The target was the mycothiol-dependent maleylpyruvate isomerase metal-binding domain-containing protein from Glycomycetaceae.

Target sequence, possibly a single domain of the protein: MVVVDHLDALRREGALLAEAADEVGLRAPVPTCPDWTIRDLLWHTGFIHRWAKTIVSEARQSRPDSSEIDLIAGPIPDDALLVEWYRESHAQLMRALEQAPLDLDCYHFLRAPSPLAFWTRRQAHETTIHRVDAESARGDEISPIDRDFAADGIDELLRGYHARRHSKVRSHIPKALHLHATDEPGGGSDWFLHITEEPLVTKRTFDGPVDCVLSGPVELLYLALWNRCRIDDLTVSGDTGVAKLWQNLSPIVWA

Starting minibinder, 64 residues: MKFENLDADELFVAYHFNLRRAEYKEKSPEGKKKIRELKKFILFNFDELFPDEDEEVNEFRKEQ

A model of the two together, with the target as the first chain:
Amino acid sequence: MVVVDHLDALRREGALLAEAADEVGLRAPVPTCPDWTIRDLLWHTGFIHRWAKTIVSEARQSRPDSSEIDLIAGPIPDDALLVEWYRESHAQLMRALEQAPLDLDCYHFLRAPSPLAFWTRRQAHETTIHRVDAESARGDEISPIDRDFAADGIDELLRGYHARRHSKVRSHIPKALHLHATDEPGGGSDWFLHITEEPLVTKRTFDGPVDCVLSGPVELLYLALWNRCRIDDLTVSGDTGVAKLWQNLSPIVWA
Amino acid sequence: MKFENLDADELFVAYHFNLRRAEYKEKSPEGKKKIRELKKFILFNFDELFPDEDEEVNEFRKEQ
């Protein structure tokens, strides 16, 4: 996926998130984020949009410091204004990303082809997962996630987040975990995770033996890897201890 | 608060959000003040409290 695809996803997903939040109401619990209400979800996601917008629009070389972070967040909006505050936060981010030069040089925290490619991708997936959270609070069907977008999000998690040295995904005994998307026509539906004492290595092709396979629709794989559905919703084969190892070590937790 | 698999810069943002949320939820003015003071202390001293374990993160960003 390219920058334009991530921008289109981010635009759609922010609108869907705000719509679901508005329908459900601010006091509703978010079942996929324990201890959060829709209020907390909007505060978090809106703040993250404003944080990203500031870095991109001002070409910041590092995270905003303690003197600026409160100004970026702004005062907590009254409940009556919170949905509109989120919509405005999302709109400011969209404008900043659309107006950014292709050669933007700024702070980013995952490997990417460019800082602009990083921020559009990261914000698109951040917003999509939190749109799922908002719609889960509504209690009906979630809006579908395109297969190519779900596959891109799996790749970001595995090759971005877990390839970093501080990732806790490790094993003293080498383990091979295979993620298999059952609904991908024409190949490119596999990830082979090499879990060792070194940072995670993920390959798209691998001819050797694997210890465990997680199989399912690519949307369910994406959601399971972000802990928005159960690993039991997938087909697990082989050494289930490897699936449990992954579940225990892999969560990205901000709260 | 629980944080997993975050780098130091991400952790800074996570602390800001969670302490701001804690302040909002605190009902007493004295408790709100204590949380604000804690947030200022943590964020002002963040690099000393949570040193970057690894130059690789900075090199990683530079070489992309």

All structures and outcomes described here were predicted by computation rather than measured, and real binding may differ.

The first mutant was Leu6Ile + Phe44Asn. Leu6, in the binder's N-terminal loop, rested against target Trp254, while Phe44, in helix 2, only grazed target Ser66. The pair was predicted to destabilize the complex severely, and the starting sequence remained the working design. No reliable binding arrangement emerged. Isoleucine branches closer to the backbone than leucine and may have fitted the loop poorly, but the effects of the two mutations could not be separated.

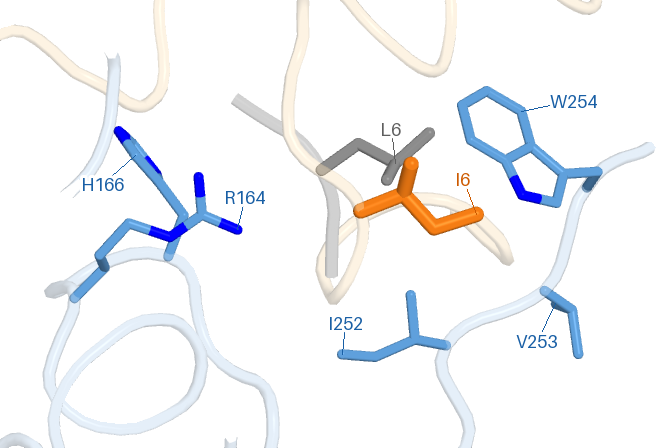
Leu6Ile near target Ile252, Val253 and Trp254, with the old side chain in gray, the new one in orange and target residues in blue. Throughout, dashed lines are the polar contacts of just the one model drawn; the description keeps to bonds found in a majority of the models.

Arg20Pro altered helix 1, where the arginine lay against target Ala73 and Ile76 and hydrogen-bonded to the backbone of target Gly74. Predicted binding was greatly reduced, and the binder could not be placed with confidence. Proline cannot supply that hydrogen bond, and because it lacks a backbone NH it probably disturbed the helix as well.

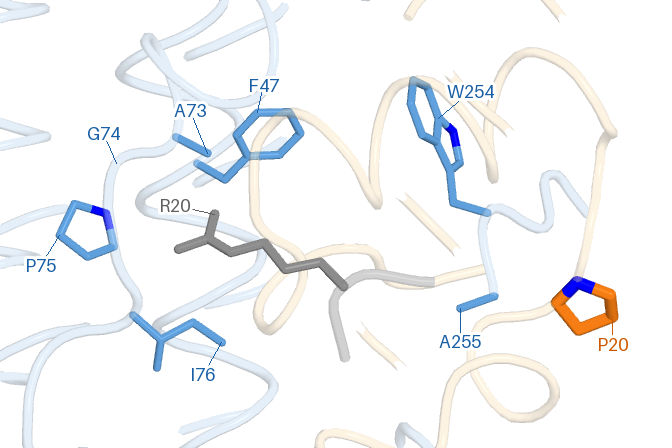
Arg20Pro, overlaid on the working design's pose, near target Ala73, Gly74 and Ile76.

Phe12Met replaced a helix 1 ring that touched target Arg63, Asp65, Ser66 and Ile69. This mutant was expected to be a weaker binder and was set aside. Methionine reached much of the same patch but missed Asp65. Elsewhere, binder His16 lost contact with target Phe47, and binder Glu56 lost its salt bridge to target Arg165. A flexible chain probably covered this surface less well than a flat, rigid ring.

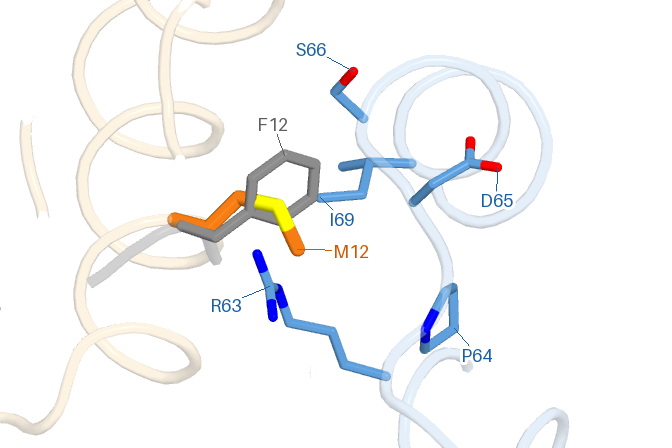
Phe12Met beside target Arg63, Asp65, Ser66 and Ile69.

Phe17Thr + Tyr24Gln changed two aromatic residues of helix 1. Phe17 sat among target Trp36, Trp43, His44 and Phe47, and Tyr24 lay against target Arg39, Trp43 and Ile76. The combination was predicted to weaken binding. Of those partners, Thr17 kept only Trp43 and Phe47, and Gln24 only Ile76. The smaller, polar side chains presumably buried less hydrophobic surface, although the share due to each was unknown.

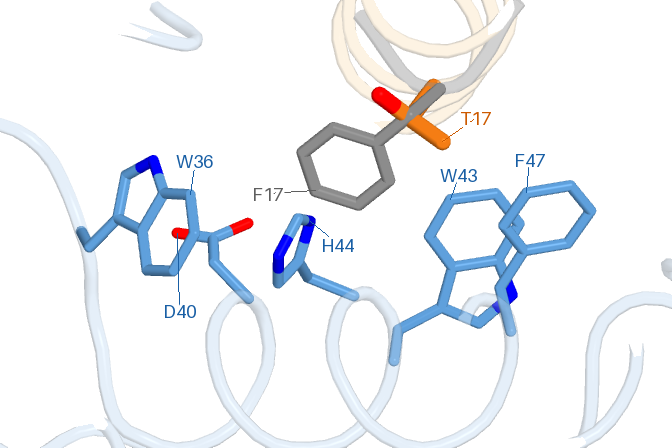
Phe17Thr among target Trp36, Trp43, His44 and Phe47.

Asn5Trp lay in the N-terminal loop. The asparagine hydrogen-bonded to the target backbone at Lys168, Leu249, Ser250 and Pro251 and touched target Lys168 and Ile252, while its own backbone bonded to target Arg164. The mutation was predicted to destabilize the complex greatly, leaving no dependable pose. A small amide can both donate and accept hydrogen bonds in a tight space, and a bulky indole probably could neither fit there nor reproduce the network.

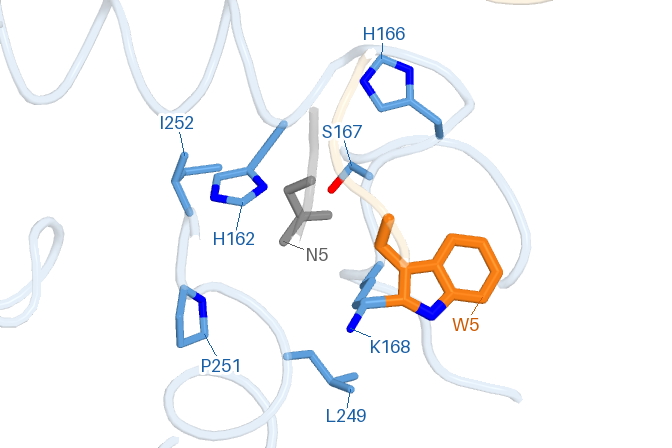
Asn5Trp with target Lys168, Leu249, Pro251 and Ile252.

Arg20Asp reversed the charge of the binder residue that reached target Ala73, Gly74 and Ile76. The result was expected to be a far weaker binder, and its position on the target was uncertain. Aspartate was probably too short to cover the same surface, and its carboxylate could not donate a hydrogen bond to a backbone carbonyl.

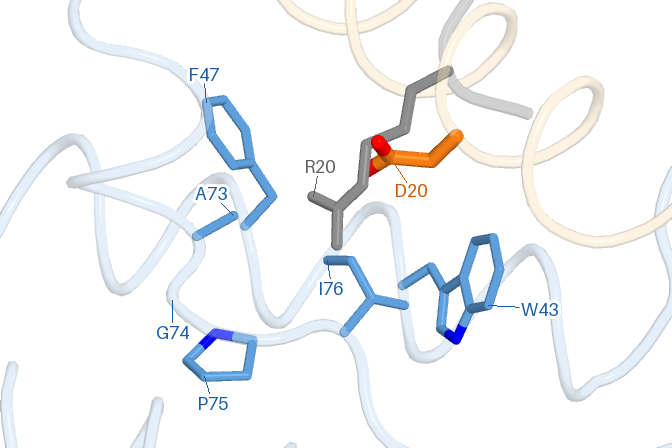
Arg20Asp near target Trp43, Ala73, Gly74 and Ile76.

Leu6Phe + Arg20Trp put aromatic rings in place of the leucine on target Trp254 and the arginine bonded to target Gly74. Predicted binding fell sharply, with no trustworthy arrangement from which to read contacts. Either ring may have crowded its site, or the arginine's hydrogen bond may have been missed, but neither mutation was tested alone.

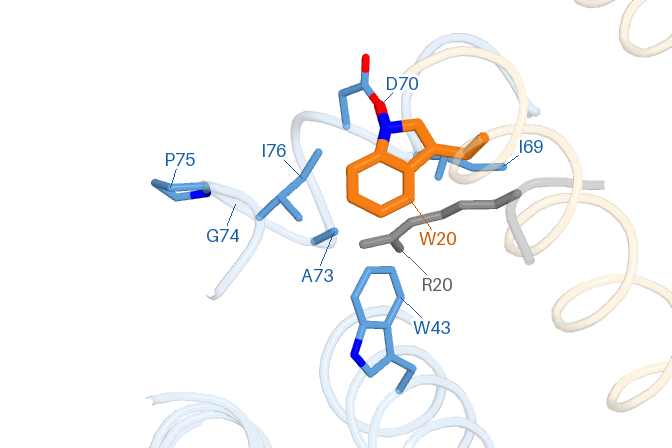
Arg20Trp near target Trp43, Asp70, Gly74 and Ile76.

Tyr24Ile exchanged the helix 1 tyrosine that contacted target Arg39, Trp43 and Ile76. Predicted binding was reduced, so the working design was still the starting sequence. Isoleucine retained the two hydrophobic partners but did not reach Arg39. Glutamine had also lost that contact, which suggested that the length of the tyrosine mattered as well as its hydrophobicity.

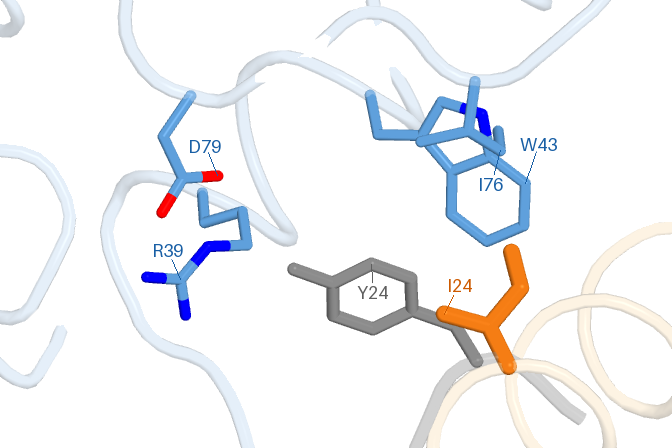
Tyr24Ile beside target Arg39, Trp43 and Ile76.

Phe44Asp + Phe60Leu replaced the helix 2 ring that grazed target Ser66 and a helix 3 ring that rested on target Leu110 and Arg111. The pair was predicted to stabilize the complex, and both mutations entered the working design. Asp44 formed a hydrogen bond to target Ser66, whereas Leu60 made no consistent target contact in this mutant, and binder Glu56 lost its salt bridge to target Arg165. Trading a barely used hydrophobic ring for a hydrogen-bonding group was a plausible source of the gain, but neither mutation could be credited separately.

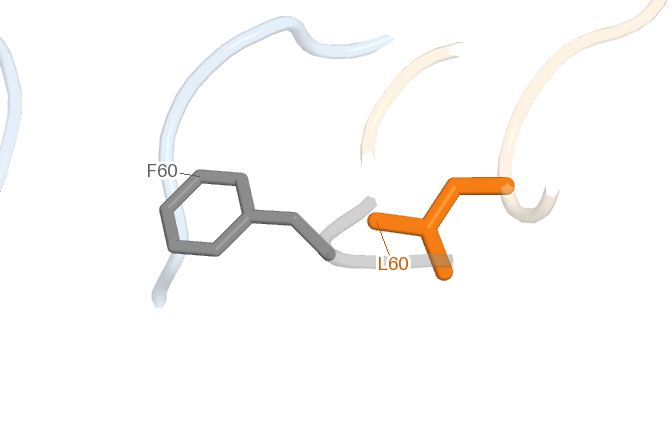
Phe60Leu, with the earlier binder overlaid on the new pose and no target residue near enough to be drawn.

Asp7Thr changed the loop just before helix 1, where the aspartate lay against target Arg164 and formed a salt bridge with it. The mutation was predicted to strengthen binding and was carried forward. Thr7 still touched Arg164 and also reached target Phe109 and Tyr161. Nearby, binder Leu6 gained contact with target Val253, binder Asp9 met target Phe109, and binder Glu10 exchanged its salt bridge to target Arg164 for a hydrogen bond to target Tyr161. Binder Phe12 lost contact with target Ser66, and binder Glu56 lost a salt bridge to target Arg111. Threonine, being neutral and carrying a methyl group, probably suited the aromatic neighbors better than a carboxylate did.

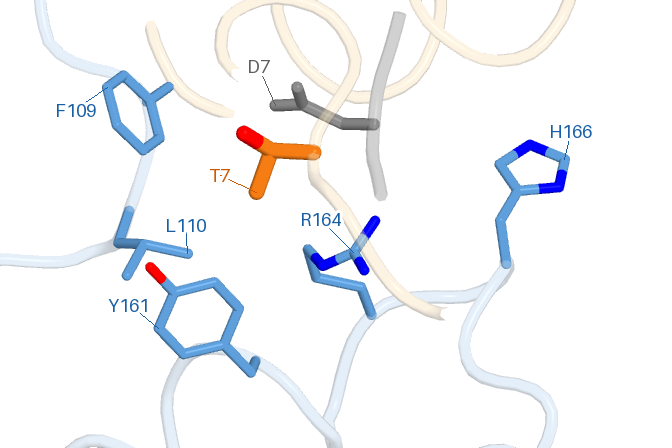
Asp7Thr with target Phe109, Tyr161 and Arg164.

Arg21Pro replaced a helix 1 arginine that formed a salt bridge with target Asp40, lay against target Trp43 and hydrogen-bonded to the backbone of target Asp35. The mutant was expected to bind far more weakly than the updated working design, and no convincing complex was obtained. Loss of these interactions and distortion of the helix were both likely causes, which a proline substitution could not distinguish.

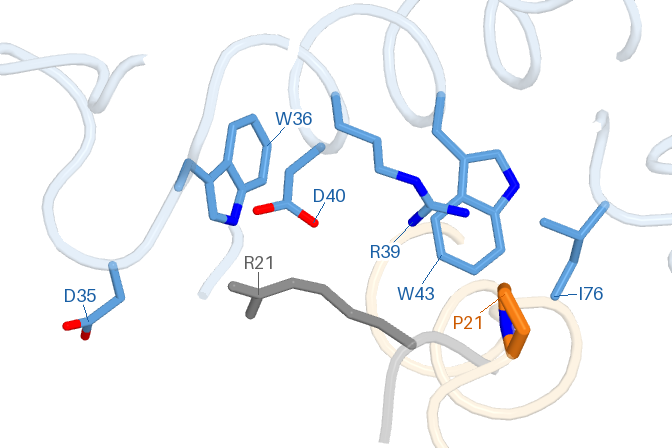
Arg21Pro, overlaid on the working design's pose, near target Asp35, Asp40 and Trp43.

Phe12Ala shortened the binder side chain that now contacted target Arg63, Asp65 and Ile69. Predicted binding was greatly reduced. Alanine only brushed target Arg63 and Ser66, and a new contact between binder Glu56 and target Arg165 did not compensate. A methyl group apparently left bare most of the patch that methionine had partly covered.

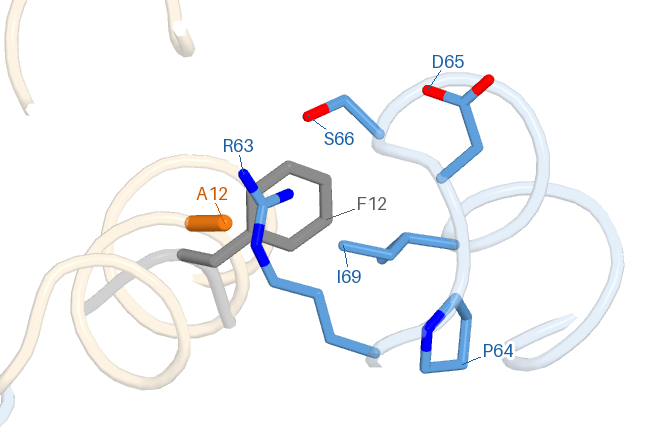
Phe12Ala beside target Arg63, Asp65, Ser66 and Ile69.

Phe12Ser put a small hydroxyl-bearing residue in place of the same ring on target Arg63, Asp65 and Ile69. It was predicted to destabilize the complex severely, and its contacts could not be assigned reliably. Together, the substitutions at this position suggested a need for nonpolar bulk, even though several of the surrounding target residues were polar.

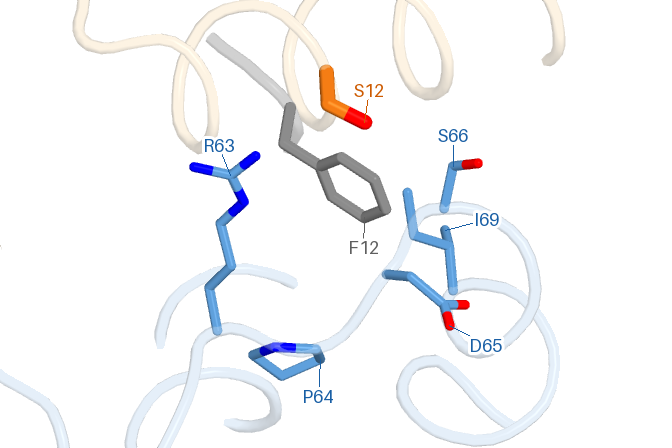
Phe12Ser beside target Arg63, Asp65, Ser66 and Ile69.

Asp47Gln neutralized a helix 2 residue that formed a salt bridge with target Arg63. Predicted binding was essentially unchanged, and the working design kept its aspartate. Gln47 had no persistent target partner, while binder Glu56 gained contact with target Arg165. The salt bridge probably contributed little overall, as often happens when water competes for both charges.

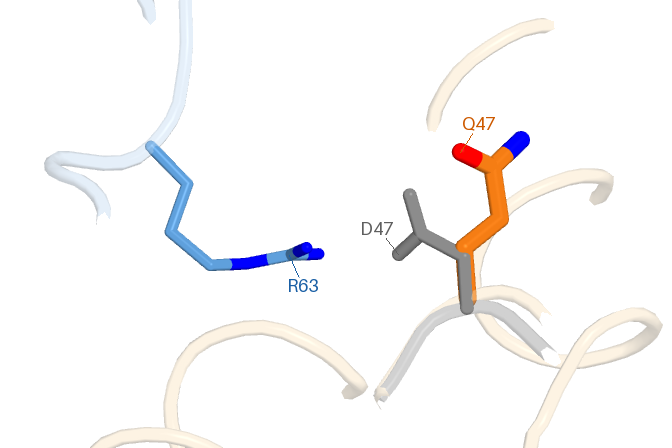
Asp47Gln with target Arg63.

Glu4Ser altered an N-terminal loop residue that formed a salt bridge with target Lys168, touched target Val253 and shared a backbone-to-backbone hydrogen bond with that valine. The mutant was expected to bind about as well as the working design and was not adopted. Serine lost the lysine but kept both interactions with Val253, suggesting that backbone pairing mattered more here than charge.

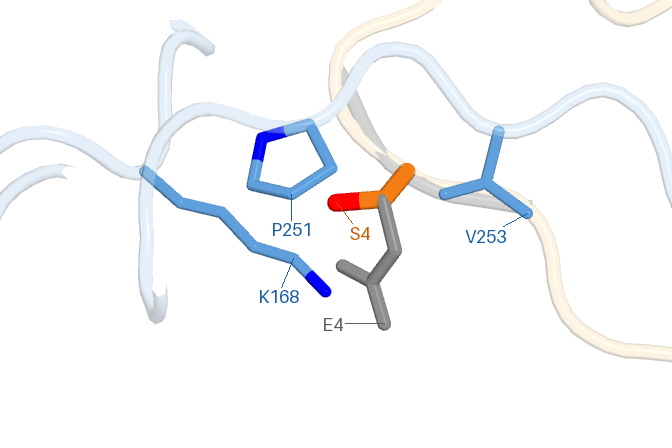
Glu4Ser with target Lys168, Pro251 and Val253.

Arg20Glu replaced the helix 1 arginine, which in the current working design lay against target Trp43 and still bonded to the backbone of target Gly74. The mutation was predicted to weaken binding greatly. Glutamate kept the Trp43 contact but lost the hydrogen bond and brought its negative charge close to target Asp70. Binder His16 lost its hydrogen bond to that aspartate, binder Tyr24 lost target Ile76, and binder Phe17 lost target Phe47 while gaining target Asp40. Repulsion probably added to the cost of removing the arginine and unsettled neighboring contacts along the helix.

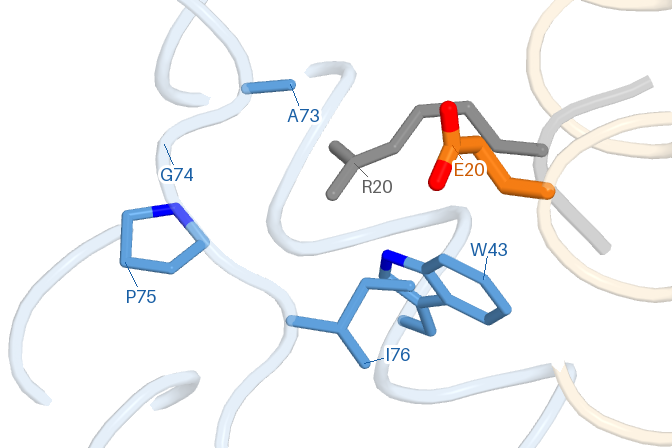
Arg20Glu near target Trp43, Ala73, Gly74 and Ile76.

Asp54Val changed a helix 3 residue that formed a salt bridge with target Arg63. Predicted binding was improved, and the mutation joined the working design. Valine made only glancing contact with Arg63, while binder Glu56 gained a hydrogen bond to the backbone of target His166. Helix 3 may have settled differently, but the local contacts did not explain the gain.

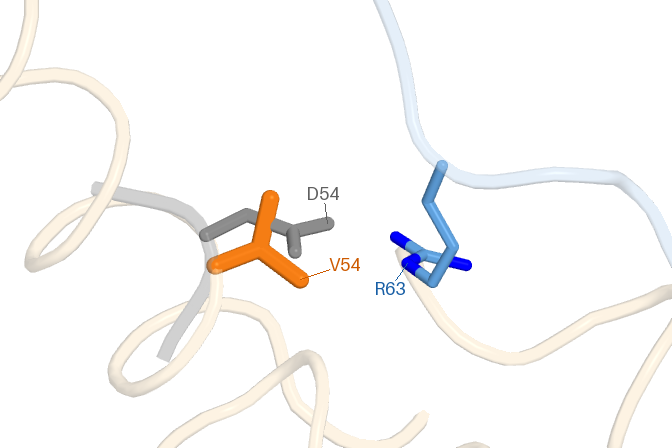
Asp54Val with target Arg63.

The best design overall carried Asp7Thr + Phe44Asp + Asp54Val + Phe60Leu and was expected to be a far stronger binder than the starting sequence.

Final sequence: MKFENLTADELFVAYHFNLRRAEYKEKSPEGKKKIRELKKFILDNFDELFPDEVEEVNELRKEQ

Its interface was predicted with confidence. In this complex, binder Leu60 did contact the target, at Phe109, Leu110 and Arg111, and binder Glu56, Glu59 and Glu63 formed salt bridges with target Arg164, Arg165 and Arg111, respectively.

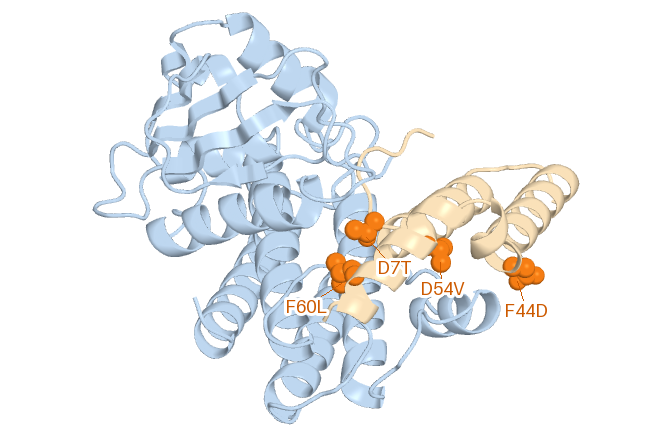
The whole final complex, with the target in pale blue, the binder in pale orange and the side chains that differ from the start as orange spheres.

Overall, the predictions favored a binder anchored by its N-terminal loop and helix 1. In the loop, they favored a compact asparagine at position 5 to bond with the target backbone, and a neutral threonine at position 7 beside target Phe109 and Tyr161. Leucine remained the safest choice at position 6, although it was changed only in double mutants. Along helix 1, they favored aromatic residues at position 12 against target Arg63 and Ile69, at position 24 reaching target Arg39, and probably at position 17 among the target's aromatic rings. Arginine was preferred at positions 20 and 21, where it reached the target backbone and, from position 21, target Asp40.

The salt bridges from binder positions 4, 47 and 54 each appeared dispensable. Valine was favored at 54, and aspartate at 44 and leucine at 60 were favored as a pair. The changes to avoid, according to the predictions, were proline within helix 1, a bulky ring at position 5, a small side chain at position 12 and a negative charge at position 20.